# Editing a minibinder against Mitochondrial Translation Optimization

This site on Mitochondrial Translation Optimization, from Cichlidogyrus casuarinus, mixes hydrophobic side chains with acidic groups and exposed loop backbone. A binder has to cover the greasy patches while supplying partners for the polar groups it takes out of water. All structures here are modeled, so every effect on binding is a prediction and not a measurement.

Target sequence: MSSETKVAFVNGHNQLRAALVDGPVNDQPRATSMQQMVWDEGLAATAQKKADTCDFAHDNSADRIPVGGAGKPIYEWIGQNLELLGSSDSNFNISKAMDDWWAENLDYNFQTSSCTNGKMCGHYTQMAWASTTNLGCAHKICPETSDMPMPWALVVCNYAPGGNIVGVKPYQIP

Starting minibinder, 66 residues: MRRRVRFEVDEDASDEEVIEAAFRHPDGVDAAMEAYEEKKHVEDDPERRERYRRLGFAIYMRLRGR

The predicted pose of the binder on its target:
Amino acid sequence: MSSETKVAFVNGHNQLRAALVDGPVNDQPRATSMQQMVWDEGLAATAQKKADTCDFAHDNSADRIPVGGAGKPIYEWIGQNLELLGSSDSNFNISKAMDDWWAENLDYNFQTSSCTNGKMCGHYTQMAWASTTNLGCAHKICPETSDMPMPWALVVCNYAPGGNIVGVKPYQIP
Amino acid sequence: MRRRVRFEVDEDASDEEVIEAAFRHPDGVDAAMEAYEEKKHVEDDPERRERYRRLGFAIYMRLRGR
């Protein structure tokens, strides 16, 4: 993965997280604070291993543990965001993946920690998870299949410590 | 620590019935995709495994309007 792609993922996440600190963002309340995420080469490597499968389904948290990472508390739970982009979304657009994930904020109810019926919010809440400190992402241009009659991109981001813990809010409010 | 709510639909239900159930249930879309990911990972029968893959994919595509 190019250095430019790493920077785009990290800066994209951190800019969006900073917007919550400066908040509100739509109906999402202002966050007291957000830690900046740092790039984690180990998480990026396991994200690439997942992307290389061209299988649009989550792996298991244990599969996301970096080489040499077993037993480290930060890797006890590792979150994951996936995105599927068709070739008509141009030459793989990482901004599109992050935009799709972040747009889920429009469907998230912070007060109840719930998502609008029929929607998905877990990508947004993982991106907004204040205690997540480490990010590693990858992508793969995958060949067409019977379900995707054109090449497509699988985007994978792994997050440690992972978020989306049932009953826990993504961040603290003033 | 992950989602504990299970999404269960009769194995005899049509793919469209499963997809509609996923979109009607309050936590159904997230839970449904997780359920079919789990089923796919452990299923030994290739036809059932492929069905579970298609269901997860179809739910996501409908979610994104694709």

Binder helix 2 initially runs past target M120, H58 and D55, while helix 3 faces target F56, E83, L84 and D147. Target residues are always labeled as such, and all others are the binder's. Each mutant is made from and compared with the reference, the best design so far.

## D30->E/E37->K/H41->P

The helix 2 mutant D30->E/E37->K/H41->P is predicted to impair binding. In the reference, D30 rests on target M120, and E37 and H41 hydrogen-bond to the backbone of target H58. The mutant has no reliable placement, so its contacts are unknown. Lysine cannot replace glutamate as a hydrogen-bond acceptor, and proline may distort the helix, but their effects cannot be separated.

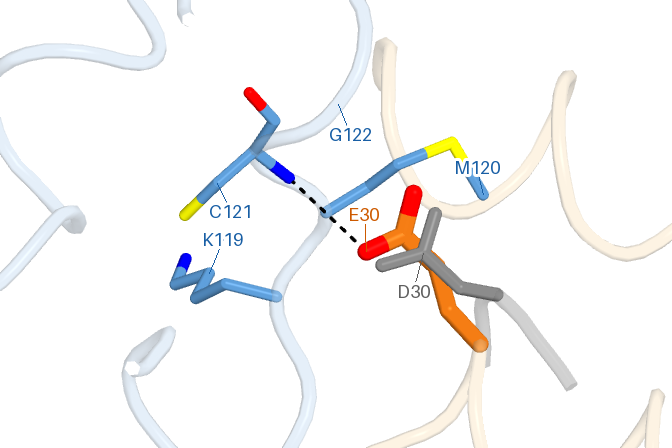
D30->E beside target K119, M120, C121 and G122, with the old side chain in gray, the new one in orange and target residues in blue. These views use one predicted model apiece and draw its polar contacts as dashes; the text goes by what most predictions agree on, which may be fewer bonds.

## H41->Y/R66->L

H41->Y/R66->L is predicted to be neutral and is not kept. Y41 trades the bond to target H58 for packing and hydrogen bonding with target N60. At the C terminus, L66 makes no lasting contact, giving up arginine's salt bridges to target E83 and D100 and its bond to the target L84 backbone. Either these terminal contacts are worth little or the tyrosine compensates.

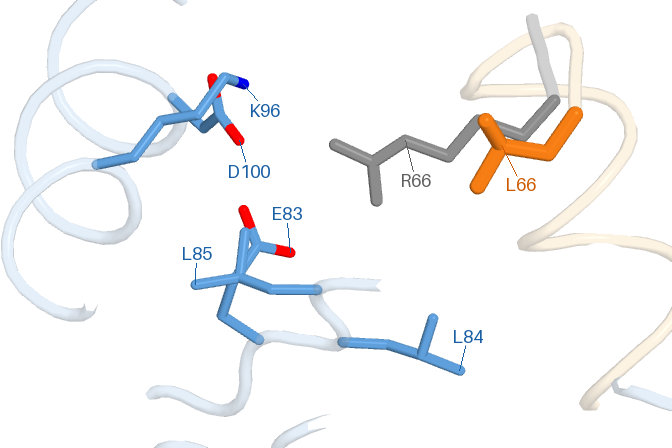
R66->L near target E83, L84, K96 and D100.

## D30->G/R66->K

Predicted binding is essentially unchanged by D30->G/R66->K, so the reference stays. G30 only grazes target M120. K66 loses the salt bridges but lies against target L84 and retains the bond to its backbone. This again suggests that the terminal salt bridges are dispensable.

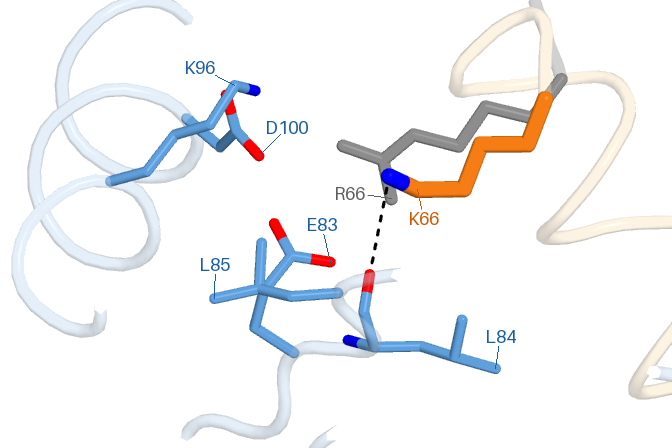
R66->K with target E83, L84, K96 and D100.

## E37->K/Y60->L

E37->K/Y60->L is predicted to weaken binding greatly. In the reference, Y60 of helix 3 sits against target F56 and hydrogen-bonds to target E83, while E37 lies along target A57 and H58. No dependable complex emerges for the mutant. Leucine lacks both ring and hydroxyl, a plausible cause, although the charge reversal at 37 may contribute.

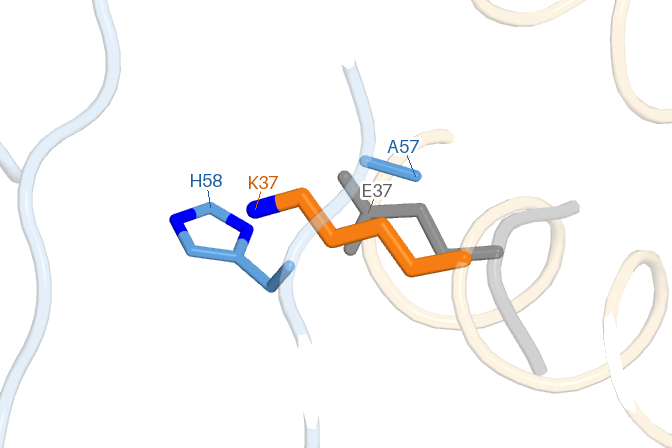
E37->K near target A57 and H58, with the mutant laid onto the reference pose.

## D30->E/K40->R/L63->Y

D30->E/K40->R/L63->Y is predicted to improve binding and becomes the reference. E30, one methylene longer than aspartate, still touches target M120 and now reaches the backbone of target G122. On helix 3, Y63 preserves leucine's packing against target K119 and M120 and adds a hydrogen bond to the latter's backbone. R40, on helix 2, maintains the salt bridge to target D55.

Elsewhere, Y60 gains contact with target M120, and R64 pairs with target E83. A closer polar fit around the target's methionine loop is a reasonable explanation, though no edit can be credited alone.

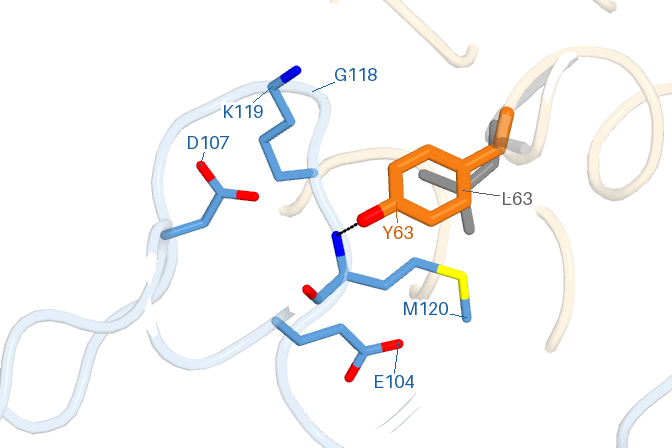
L63->Y among target E104, D107, G118, K119 and M120.

## E30->A/Y60->L

E30->A/Y60->L is a far poorer predicted binder, and its position on the target is uncertain. Alanine cannot reproduce glutamate's reach to target G122, and leucine cannot make tyrosine's bond to target E83. Since glycine at 30 is tolerated in an earlier mutant, suspicion falls more heavily on the loss of Y60.

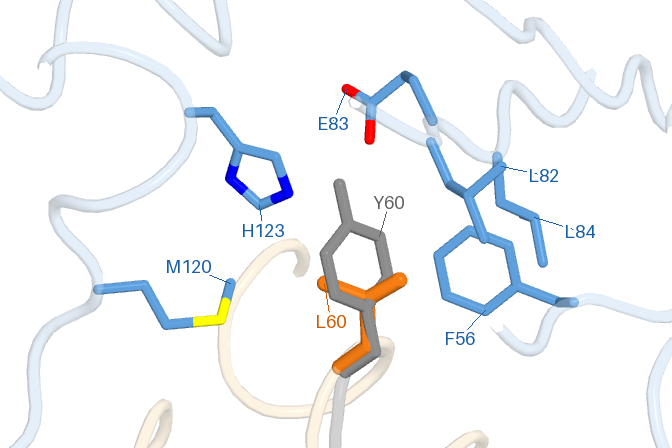
Y60->L amid target F56, E83, L84, M120 and H123.

## Y60->S/Y63->P

Y60->S/Y63->P is predicted to destabilize the complex severely. Both reference tyrosines contact target M120 from helix 3, and the mutant lacking them finds no convincing pose. Serine is probably too short to span target F56 and E83, while proline removes a backbone NH and may kink the helix.

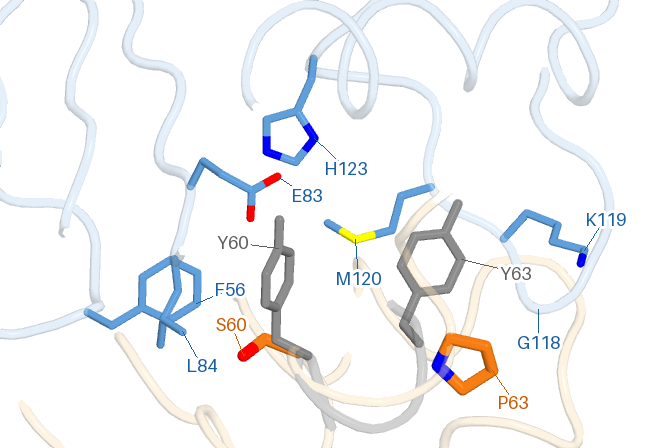
Y60->S/Y63->P laid onto the reference pose, with target F56, E83, K119 and M120.

## F23->D/E37->F

The pair F23->D/E37->F is predicted to be strongly deleterious. In the reference, F23 of helix 1 only brushes target G118, whereas E37 hydrogen-bonds to the side chain and backbone of target H58. The new contacts cannot be assigned. Phenylalanine at 37 cannot make those bonds, and aspartate at 23 may disturb the binder's own packing.

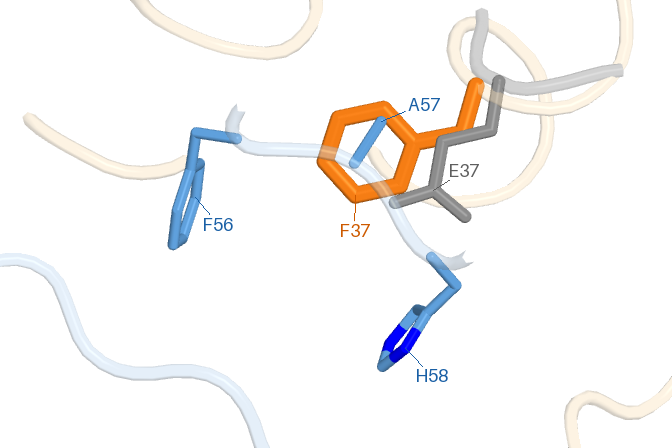
E37->F beside target F56, A57 and H58.

## R40->H/R54->Y/R66->N

R40->H/R54->Y/R66->N is predicted to impair binding sharply, leaving no trustworthy arrangement of the chains. In the reference, R40 pairs with target D55 and R66 with target E83 and D100, while R54 of helix 3 has no steady partner. Histidine is shorter than arginine and mostly uncharged, so it probably serves target D55 poorly. Removing so much positive charge near an acidic surface may also matter.

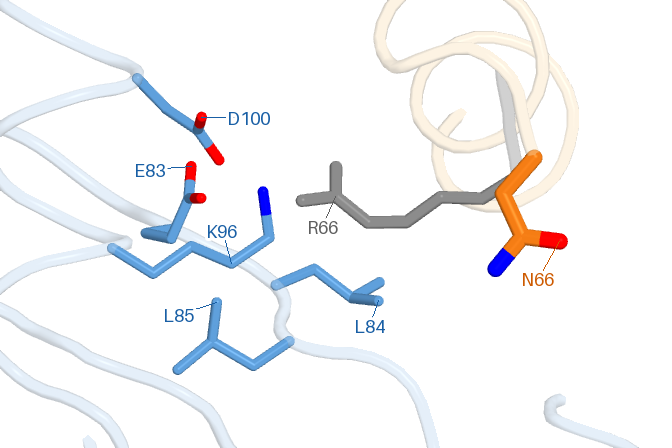
R66->N near target E83, L84, K96 and D100.

## M1->N/E30->Y/R40->H

A large predicted weakening of binding follows M1->N/E30->Y/R40->H. The N-terminal M1 has no stable contact to lose, but E30 bonds to target G122 and R40 to target D55. With the mutant's pose unresolved, crowding by tyrosine and a lost salt bridge at 40 are both possible causes.

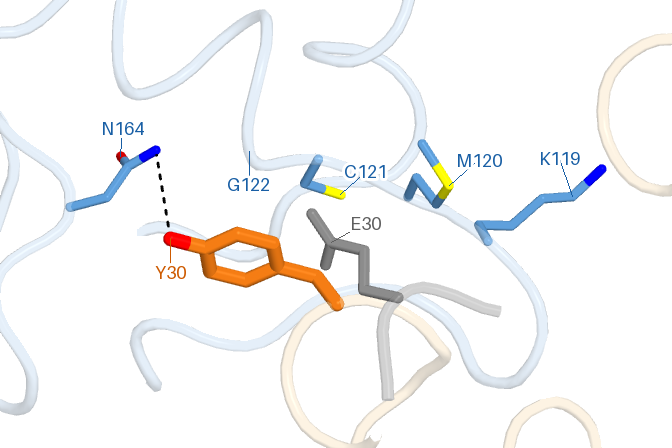
E30->Y with target M120, C121, G122 and N164.

## M1->Y/G28->E

M1->Y/G28->E is predicted to be highly deleterious. The reference contacts do little to explain this, since M1 has no consistent partner and G28, early in helix 2, just skims target G118 and K119. The mutant cannot be placed with confidence. Glycine may permit a close approach that leaves no room for glutamate.

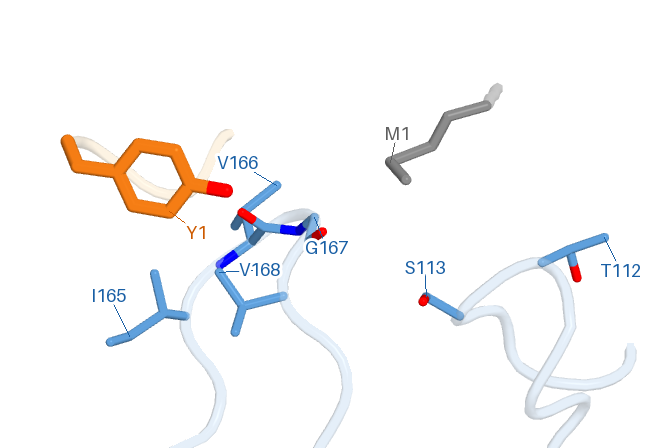
M1->Y laid onto the reference pose, near target T112, S113, I165 and V166.

## F23->R/Y63->L

F23->R/Y63->L gives a much poorer predicted binder with no well-defined pose. Leucine at 63 lacks the hydroxyl available to bond with the target M120 backbone, yet the starting design accommodates it. That points tentatively to position 23, where a charge again replaces the hydrophobic ring beside target G118.

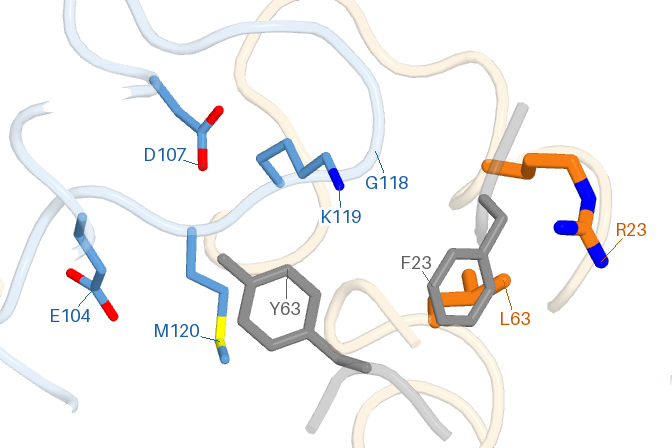
F23->R/Y63->L with target E104, D107, G118, K119 and M120.

## E30->W/E50->H

E30->W/E50->H is predicted to destabilize the complex greatly. In the reference, E50 of helix 3 sits near the like-charged target D147, so histidine might be expected to ease repulsion. Any such relief is hidden, because the mutant lacks a credible binding mode. Tryptophan may be too bulky where E30 meets target M120 and G122, as tyrosine may be.

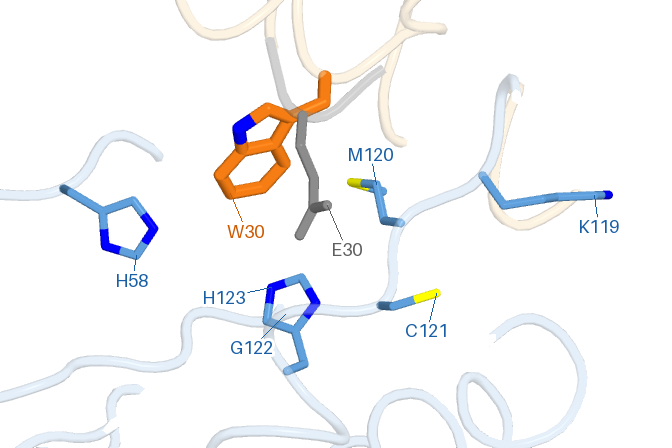
E30->W among target H58, M120, G122 and H123.

## H25->A/P26->R

H25->A/P26->R is predicted to be beneficial and becomes the reference. Both edits lie in the loop between helices 1 and 2. A25 keeps histidine's faint contact with target N117 but loses that with target G118. R26 grazes target N117, as proline does, and also target S114. Such marginal contacts do not explain the gain.

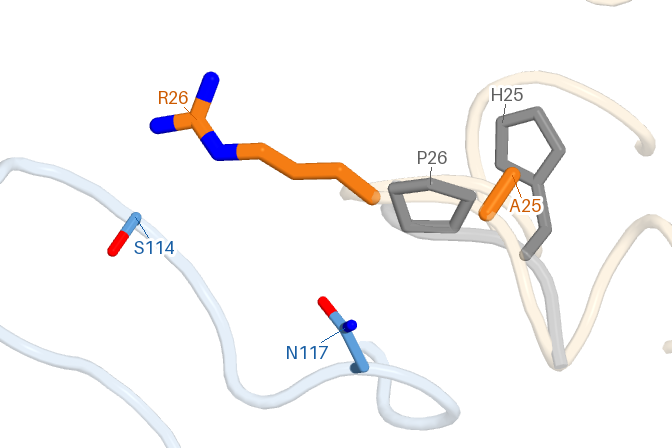
H25->A/P26->R beside target S114 and N117.

## R26->P/F57->L

R26->P/F57->L is predicted to strengthen binding and is carried forward as the reference. Proline returns to 26, lightly touching target N117, so arginine is apparently not required there. On helix 3, F57 presses against target L84, D147 and M148, whereas L57 only brushes target F56, L84 and D147. M61 now meets target M148, and E37 loses its bond to the target H58 side chain. The smaller leucine may let the helix settle differently, but its effect is not isolated.

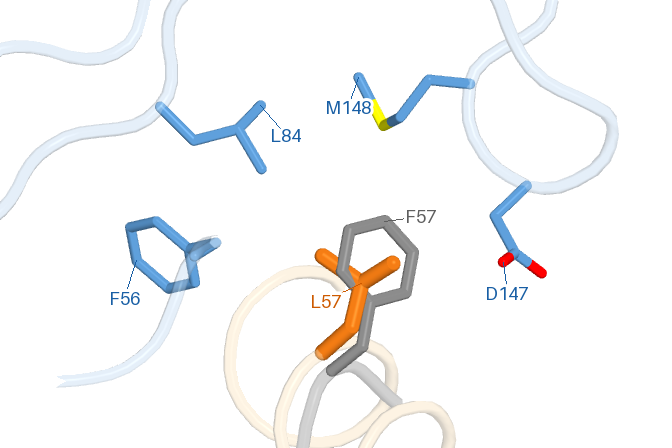
F57->L with target F56, L84, D147 and M148.

## R2->I/Y60->N

R2->I/Y60->N is predicted to impair binding severely and is not kept. Position 2, in the N-terminal loop, makes only glancing contacts around target V166 before and after. N60 still touches target F56 but loses target E83 and M120. R64 also loses target D100 and E104, and R66 its salt bridge to target E83.

New contacts from D27 to the target C115 backbone, E37 to target H58 and M61 to target F56 evidently do not compensate. The pattern suggests that tyrosine at 60 helps seat the end of helix 3.

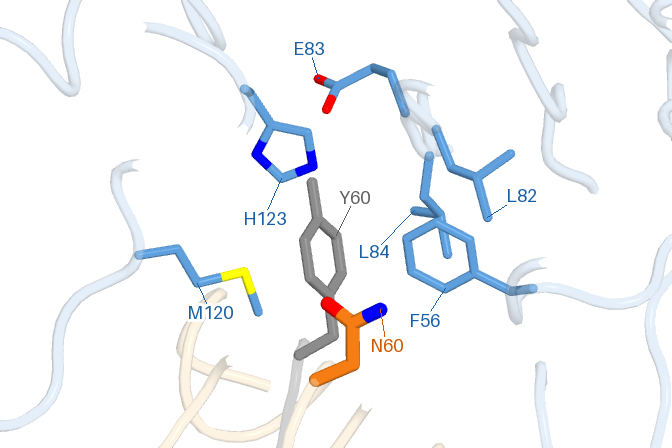
Y60->N amid target F56, E83, L84, M120 and H123.

## H25->A/D30->E/K40->R/F57->L/L63->Y

The best design overall carries these edits. It is a far better predicted binder than the start, and its interface is modeled with confidence.

Final sequence: MRRRVRFEVDEDASDEEVIEAAFRAPDGVEAAMEAYEEKRHVEDDPERRERYRRLGLAIYMRYRGR

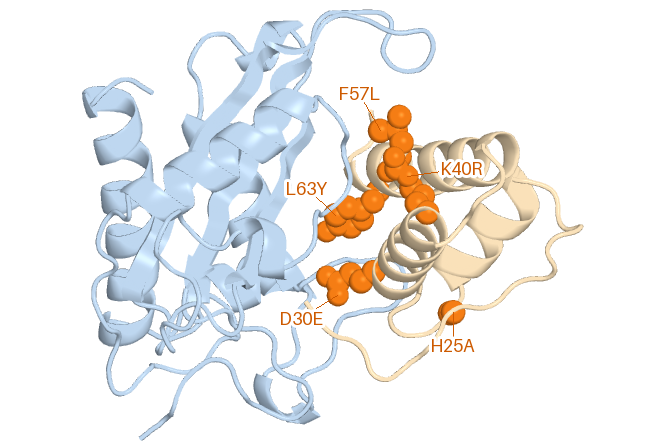
The final complex, with the target in pale blue, the binder in pale orange and side chains that differ from the start as orange spheres.

## What this target wants from a binder

The predictions favor surrounding target M120 with side chains while hydrogen-bonding to the nearby backbone. V29 and M33 supply hydrophobic packing. Y63 bonds to the backbone of target M120, and E30 to that of target C121 and G122, despite lying near target E104. Tyrosine is favored at 60, where it links target F56, E83 and M120. Every mutant replacing it is a far poorer predicted binder, although each also carries another edit.

Around this center, the models favor glutamate at 37 for target H58 and a long cationic side chain at 40 for target D55. R53 pairs with target D147 and R64 with target E83 and E104, though neither is tested by an edit. Position 66 appears more forgiving, 57 need not be aromatic, and alanine suits 25.

With the caution that edits come in groups, the predictions disfavor large aromatics at 30, lysine or phenylalanine at 37, histidine at 40, charged residues at 23, glutamate at 28 and proline within the contacting helices.